# Changes to an antibody Fv against a CGGC domain-containing protein

The target is a CGGC domain-containing protein from Eubacteriales.

Target sequence: MEKIGILTCLHSNDVCARVGCLSSFWQRKDFFAKYAEDTILAAMLTCNGCKGDNPSEPEEDKGILEKLDRLVSEEVKTVHVGVCRLMDDKKECPRMTKICEMIDSRGIQVIRGTHRE

Starting Fv, numbered sequentially along each of its heavy and light chains: VH: EVQLLESGGGLVQPGGSLRLSCAASGFTLSDSRNSWVRQAPGKGLEWVSSIWHNGDDIYYADSVKGRFTISRDNSKNTLYLQMNSLRAEDTAVYYCARHDRVTKNSDEPDAVWGQGTTVTVSS VL: QAVLTQPASLSASPGASASLTCTLRSGFKVRAFTIYWYQQKPGSPPQYLLRYMSDSDKQQGSGVPSRFSGSKDASANAGILLISGLQSEDEADYYCMIQHESRLVFGGGTKLTVL

Predicted structure:
């Protein structure tokens, strides 16, 4: 029974109800098509914000460190990252990139993709 | 006991092909990330290829991309490396390795290496 | 530019300590990476020693003596393998490794001589 997580941008929460990510998972569509029916969505997490809300670097953010420790202890194998990782210029948010690197370095697979739209 | 055992090495001419095998025991390959790592005579360790636990996410070093294919047979718990268009610089000992994170309640180490199999590419 | 840099050689006396460094290239922050350490003796495969992310996220390899330990020096941007109470059988090549972009990246290795 495999456990996965979804990482999203905190500020996209102002307008995104995560329906695309969640429906793609439970329908086993798009980036989730390969998963068995007993695969568990065990974690949802955010980048914890940036300037103003959270000026710390991700590797010094105790909240991020606690979240990643929990992914390890829960045996989450894979984290999918939503399109909200992209800024207005379509480049990946540097904070998201760093968090993805930290997840990858813990032996957890990072897949940049959830639903296709 | 967790073990990896490589086979299939040998002497081959440039442009030839070999298929390496890595039999795993004591753990299930499809639960972990598996890699091939090589070491040329007198040189350091060089990553060649990895396959993630799901079997669909595969990565190659630039030096072997397009020539080598990693694969896994879950029913035999065996990892493979198909090596085509071999070159002299591919001469090395090839190691099968697991690099994954196990649960904190396991005595199983995160990383395991096989004994290696030697590939010599020479005319 | 190499991602991981290790000194080519290091010598230390029996009973002393050796501190082996694994320095990450500019643009990589050691605090973001789990540092894996391997020992390799002549004619043998590498053997897993330990990994270190933090004091709360580390693992000693099976059968690896507690005199082997990992740490990080953030000011030097380096992973550290400390071997205390050096013994003659500790003479070996030592490699560090990180995972980056789903690839394994090895340092060049340090030959430790115990004199």
């Amino acid at each position: 029974m495999e456990k996965i997580g979804i990482l999203t941008c905190l500020h996209s929460n102002d307008v995104c109800a995560r329906v695309g990510c969640l429906s793609s998972f439970w329908q086993r569509k798009d980036f989730f098509a390969k998963y068995a029916e007993d695969t568990i969505l065990a974690a949802m997490l955010t980048c914890n914000g940036c300037k103003g809300d959270n000026p710390s670097e991700p590797e010094e953010d105790k909240g991020i460190l606690e979240k990643l420790d929990r992914l390890v202890s829960e045996e989450v194998k894979t984290v999918h990252v939503g399109v909200c990782r992209l800024m207005d210029d379509k480049k990946e948010c540097p904070r998201m990139t760093k968090i993805c690197e930290m997840i990858d370095s813990r032996g957890i697979q990072v897949i940049r993709g959830t639903h296709r739209e | 006991e967790v073990q990896l055992l490589e086979s299939g090495g040998g002497l081959v001419q440039p442009g030839g092909s070999l298929r390496l095998s890595c039999a795993a025991s004591g753990f299930t390959l499809s639960d972990s990330r598996n890699s091939w790592v090589r070491q040329a005579p007198g040189k350091g360790l060089e990553w060649v290829s990895s396959i993630w636990h799901n079997g669909d996410d595969i990565y190659y070093a630039d030096s072997v991309k397009g020539r080598f294919t990693i694969s896994r047979d879950n029913s035999k718990n065996t990892l493979y490396l198909q090596m085509n268009s071999l070159r002299a610089e591919d001469t090395a000992v090839y190691y099968c390795a697991r690099h994954d994170r196990v649960t904190k309640n396991s005595d199983e180490p995160d990383a395991v290496w096989g004994q290696g199999t030697t590939v010599t590419v020479s005319s | 530019q190499a991602v991981l840099t290790q000194p080519a050689s290091l010598s230390a006396s029996p009973g002393a300590s050796a501190s082996l460094t694994c320095t990450l290239r500019s643009g990589f922050k050691v605090r973001a990476f789990t540092i894996y350490w391997y020992q390799q003796k002549p004619g043998s495969p590498p053997q897993y020693l330990l990994r270190y992310m933090s004091d709360s996220d580390k693992q000693q390899g099976s059968g690896v003596p507690s005199r082997f330990s990992g740490s990080k020096d953030a000011s030097a941007n380096a992973g550290i393998l400390l071997i205390s109470g050096l013994q003659s059988e500790d003479e070996a090549d030592y490699y560090c490794m990180i995972q980056h972009e789903s690839r394994l990246v090895f340092g060049g290795g340090t030959k430790l001589t115990v004199l």

All structures and outcomes described here are computed predictions, plausible but unverified by measurement.

1. The first mutant is light Q99->M, in CDR-L3, where the glutamine only grazes target E101, D104, S105 and G107. With this change, the complex is predicted to form far less readily than with the starting design, which remains the reference. No reliable bound arrangement emerges. The polar amide may matter, although such faint contacts do not explain so large a loss.

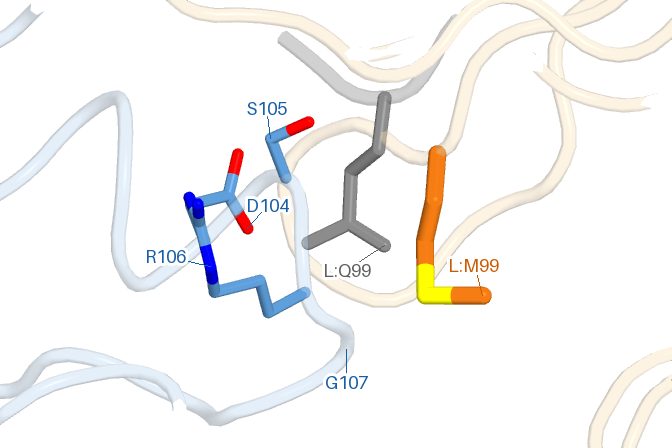
Light Q99->M beside target D104, S105, R106 and G107, with the old side chain gray, the new one orange and target residues blue. Here and below, any dashes link polar atoms that lie close in one sampled model; the text goes by what most predictions agree on, which may be fewer bonds.

2. Light D57->Q neutralizes a CDR-L2 aspartate lying near the like charge of target D69. Its probable effect is a large impairment, and the reference stands. The mutant cannot be placed on the target with confidence. Easing a repulsion would ordinarily help, so the local chemistry does not account for this result.

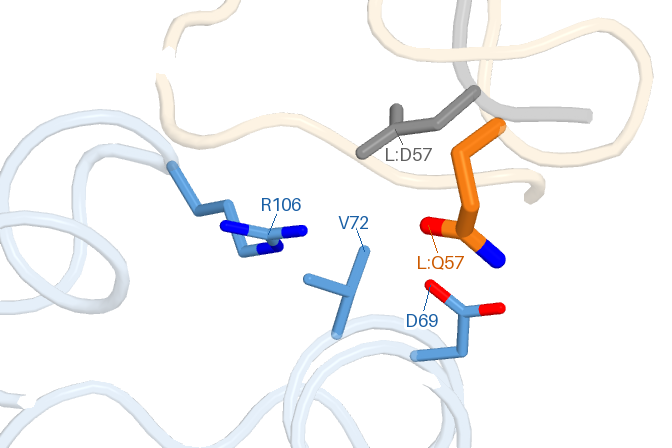
Light D57->Q beside target D69, V72 and R106.

3. Heavy N54->H/heavy R101->V/light T34->L alters three loops. Heavy N54 (CDR-H2) hydrogen-bonds to target Q109, heavy R101 (CDR-H3) lies against target V72 and R106 and bonds to the latter's backbone, and light T34 (CDR-L1) hydrogen-bonds with target S105. Following these changes, the binder is expected to bind far more tightly, and this mutant becomes the reference. Heavy H54 hydrogen-bonds to target E2 and rests against E2, K34 and Y35. Light L34 makes a backbone-to-backbone bond with target S105 and contacts R106, while light F33 settles against S105. Heavy V101 only brushes target K77, which loses its salt bridge to heavy D100. A better fit of histidine and leucine may outweigh the losses, but no single change can be credited.

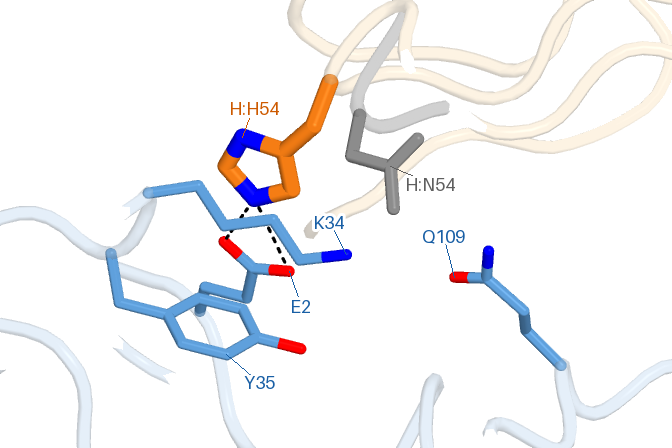
Heavy N54->H among target E2, K34, Y35 and Q109.

4. The next mutant is heavy D56->Y/light L34->V/light E101->L. In the reference, heavy D56 forms a salt bridge with target K34, light L34 meets target S105 and R106, and the backbone of light E101 bonds to target D104. In the model, the combination appears to compromise binding, and it is dropped. Tyrosine still touches target K34 but cannot pair with its charge. Both changed light residues keep backbone bonds, and light D57 gains a salt bridge to target R106, but light Q99 loses its hydrogen bonds to target D104. The lost polar contacts are a likely cause, though the changes cannot be judged separately.

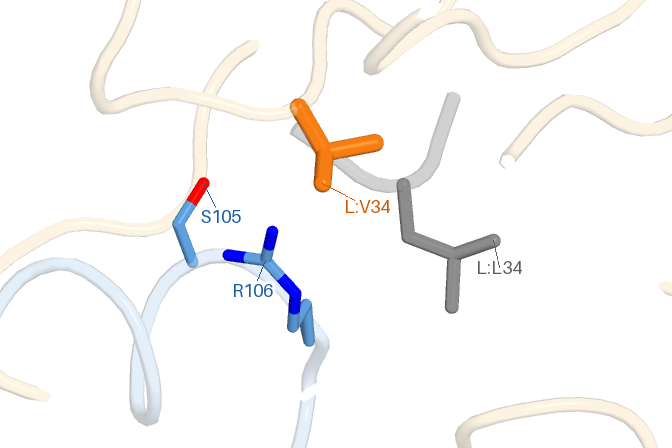
Light L34->V beside target S105 and R106.

5. Heavy W52->H/heavy H54->W/light L34->E replaces residues that contact, respectively, target Q109, the target E2, K34 and Y35 patch, and target S105 and R106. If the binder undergoes these changes, its complex is predicted to form far less readily, so the reference is kept. There is no dependable structure to inspect. A bulky tryptophan might crowd its patch, and glutamate might be costly to bury where leucine sits, but both ideas are conjecture.

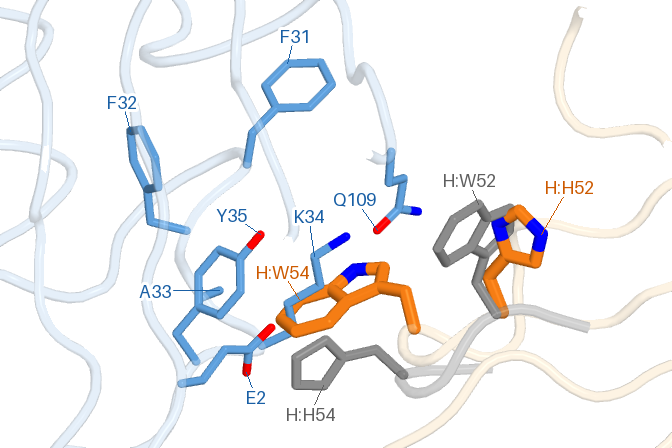
Heavy H54->W/heavy W52->H, laid onto the reference pose, near target E2, K34, Y35 and Q109.

6. Heavy V102->G removes a CDR-H3 side chain that makes only glancing contact with target E2 and K77. The predicted result is impaired binding, and valine stays. Glycine skims target V72, E75, R106 and G107, heavy H53 gains a hydrogen bond to target T78, and light F33 leaves target S105. Glycine's flexibility may loosen the loop and shift how the Fv sits.

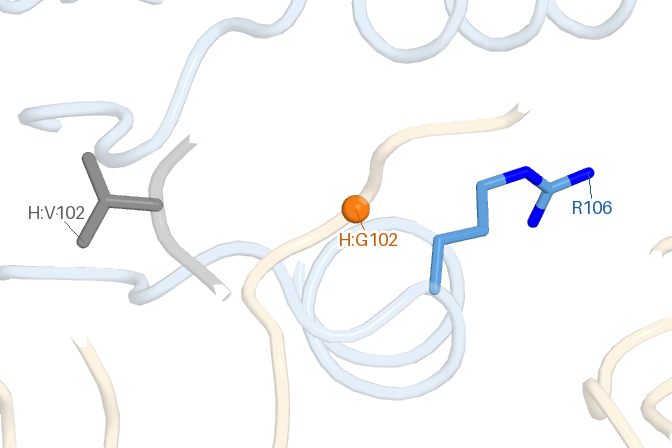
Heavy V102->G near target R106, with the reference laid onto the mutant's pose.

7. Light F33->Y adds a hydroxyl to the CDR-L1 ring resting on target S105. After this change, the binder is expected to bind less tightly, and phenylalanine is retained. Tyrosine rests on the same serine, and light S102 gains a hydrogen bond to target D104, so the contacts leave the loss unexplained.

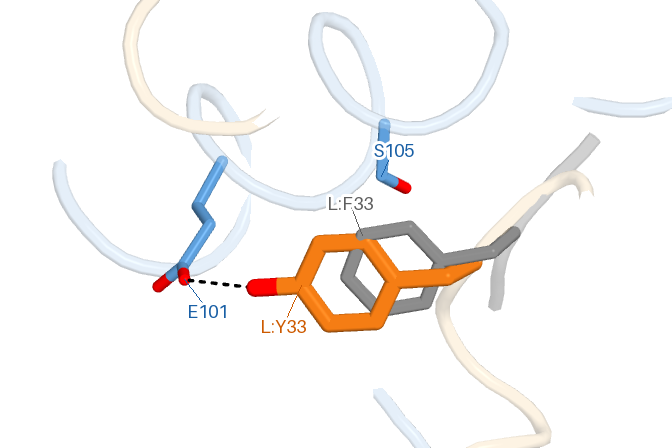
Light F33->Y beside target E101 and S105.

8. Light Q99->F replaces a glutamine that, in the current reference, hydrogen-bonds to the side chain of target D104 and the backbones of D104 and I108, while lying against D104 and G107. As modelled, the change appears to compromise binding severely, and it is discarded. The ring contacts target S105, and light R31 reaches target E60, but the glutamine's bonds are gone. The end of this target helix probably needs a partner for its exposed polar groups, which phenylalanine cannot supply.

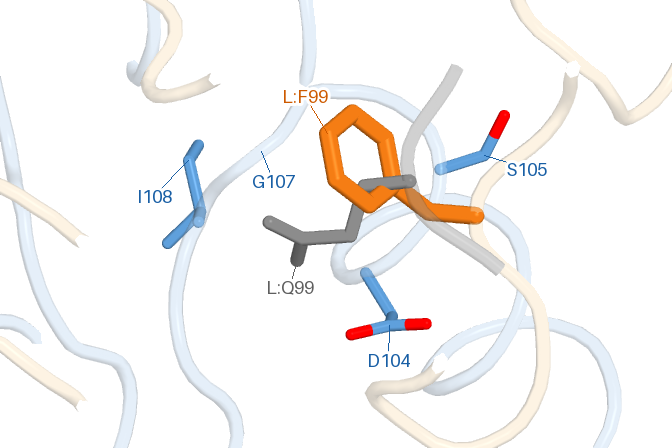
Light Q99->F among target D104, S105, G107 and I108.

9. Light D57->E lengthens an acidic side chain that now sits against target V72. With this change, the complex is predicted to form about as readily, and the reference is unchanged. Glutamate forms a salt bridge with target R106 but approaches the like charge of target D69. Elsewhere, heavy K104 pairs with target D69, light K29 comes close to the positive target K98, and light F33 loses contact with target S105. The gains and penalties plausibly cancel.

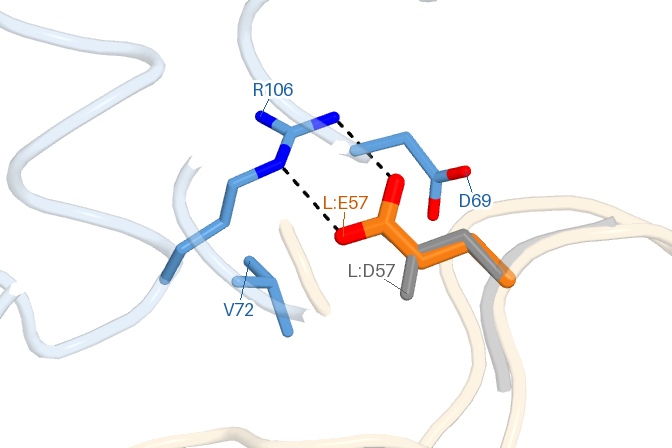
Light D57->E near target D69, V72 and R106, with the reference laid onto the mutant's pose.

10. Heavy H53->Q/light F33->Q/light Q99->Y replaces a histidine bonded to target E2, the ring on target S105, and the glutamine bonded to target D104 and I108. A large impairment is the probable outcome, and none of the changes is kept. The model finds no trustworthy complex. Losing the light Q99 amide could be enough, as mutant 8 suggests, although the other changes may contribute.

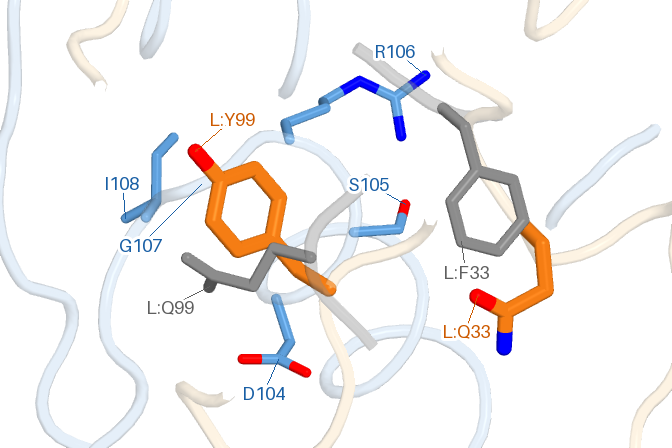
Light Q99->Y/light F33->Q beside target D104 through I108.

11. Light D57->Q is now made in the mutant 3 background, where the aspartate contacts target V72. Following this change, the binder is predicted to bind more tightly, and the mutant becomes the reference. Glutamine keeps the V72 contact and hydrogen-bonds to the backbone of target D69. A neutral donor seems to suit this acidic spot on the helix. The same change fares badly in mutant 2, so its benefit presumably depends on how the three intervening changes seat the Fv.

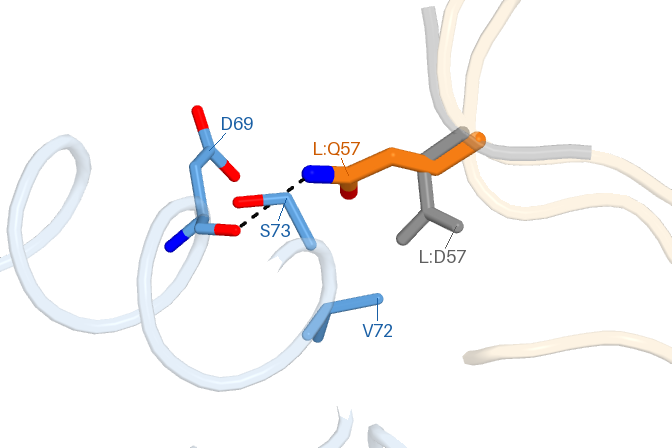
Light D57->Q beside target D69, V72 and S73.

12. Light Q99->M is repeated in the new reference, where the glutamine still bonds to target D104 and I108. By the calculation, it appears to compromise binding greatly, and glutamine stays. Methionine retains only the contact with target G107, and heavy H53 no longer rests against target E2. New contacts from light K29 to target E59 and light Q57 to target D69 do not compensate. Since methionine is close to glutamine in size, hydrogen bonding is probably what this position requires.

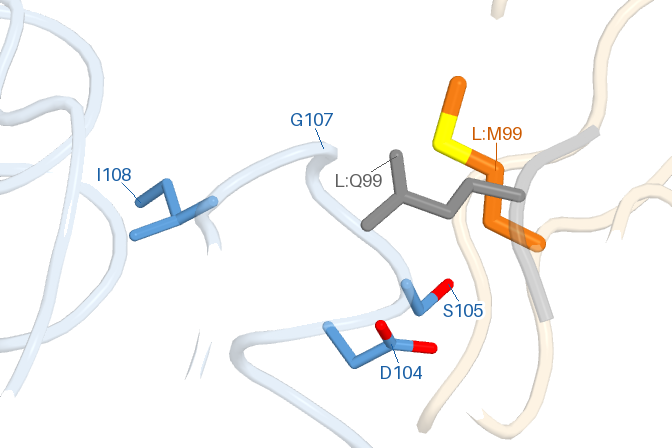
Light Q99->M among target D104, S105, G107 and I108.

13. Light H100->L replaces a CDR-L3 histidine that scarcely reaches target D104. With leucine there, the complex is expected to form less readily, and the reference holds. Leucine lies against target E101, and the heavy chain gains contacts with target K77 and I108. However, light A32 loses its backbone bonds to target S105 and R106, and heavy H53 loses its packing against target E2. The Fv may be shifting in a way that trades useful contacts for poorer ones.

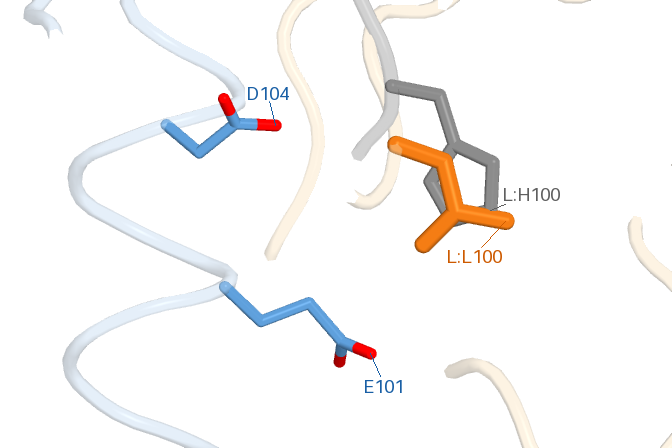
Light H100->L beside target E101 and D104.

14. Heavy H54->N restores the starting residue where histidine bonds to target E2 and leans on K34 and Y35. For binding, this is a probable wash, and histidine is retained. Asparagine keeps only the K34 contact, heavy D56 loses its salt bridge to that lysine, and heavy V102 meets target E2. Histidine thus seems dispensable here, which suggests that the gain in mutant 3 owes more to one or both of the other changes.

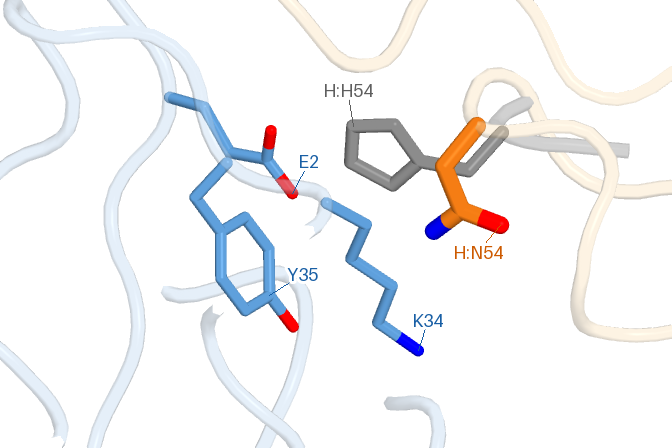
Heavy H54->N among target E2, K34 and Y35.

15. In heavy D107->E/light Q99->M/light H100->Y, the original aspartate has no lasting target contact, the glutamine bonds to target D104 and I108, and the histidine grazes D104. After these changes, the binder is predicted to bind far less tightly, and the mutant is set aside. Heavy E107 remains unengaged, light M99 touches target G107, and light Y100 touches target E101. The resemblance to mutant 12 points to the missing glutamine bonds as the likely main cost.

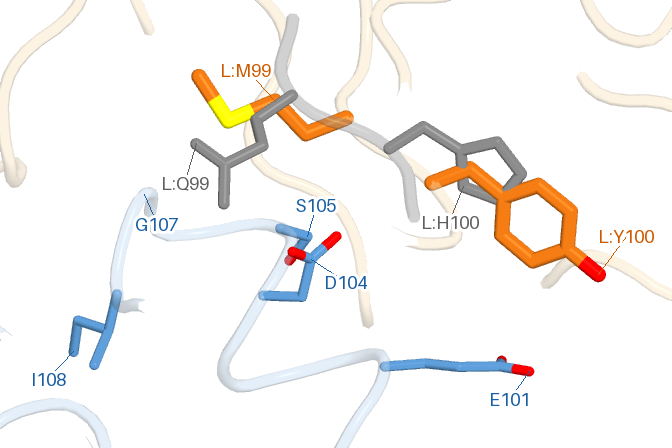
Light Q99->M/light H100->Y among target E101, D104, S105, G107 and I108.

16. Light L34->H puts a polar ring in place of the leucine that lies along target R106 and shares a backbone bond with S105. In the prediction, it appears to compromise binding severely, and leucine stays. Histidine still contacts R106, but the backbone bond disappears, as does the bond from light Q99 to the target D104 side chain. Heavy D31 and W52 gain contacts without making up the loss. The ring may displace the light chain from the helix end.

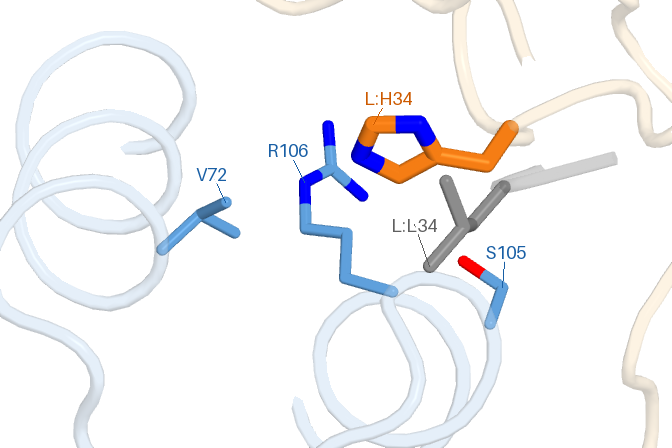
Light L34->H beside target V72, S105 and R106.

The best design overall is mutant 11, which carries heavy N54->H/heavy R101->V/light T34->L/light D57->Q. Its interface is modelled with confidence, and it is predicted to bind far better than the starting Fv.

Final sequence: VH: EVQLLESGGGLVQPGGSLRLSCAASGFTLSDSRNSWVRQAPGKGLEWVSSIWHHGDDIYYADSVKGRFTISRDNSKNTLYLQMNSLRAEDTAVYYCARHDVVTKNSDEPDAVWGQGTTVTVSS VL: QAVLTQPASLSASPGASASLTCTLRSGFKVRAFLIYWYQQKPGSPPQYLLRYMSDSQKQQGSGVPSRFSGSKDASANAGILLISGLQSEDEADYYCMIQHESRLVFGGGTKLTVL

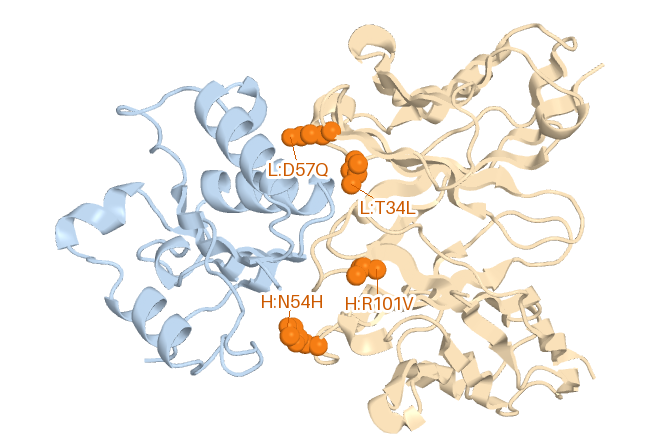
The whole final complex, with the target pale blue, the binder pale orange and side chains that differ from the start as orange spheres.

The predictions favor a binder that hydrogen-bonds to the helix end and loop at target D104 through I108. Glutamine at light 99 is the clearest requirement, since every mutant with methionine or an aromatic residue there fares far worse. Around it, the backbones of light A32, L34, E101 and S102 bond to the same target stretch. The preferred side chains are leucine over histidine at light 34, phenylalanine over tyrosine at light 33, and histidine over leucine at light 100. With the other three changes in place, neutral glutamine is favored over an acid at light 57, beside target D69 and V72.

On the heavy chain, the favored design sets acidic D56 and D57 against target K34, W52 against target Q109, and H53 against target E2. Heavy 54 accepts histidine or asparagine, while heavy 102 does better with valine than glycine. Above all, the predictions argue against gaining packing contacts at the expense of the light chain's hydrogen bonds to the helix end.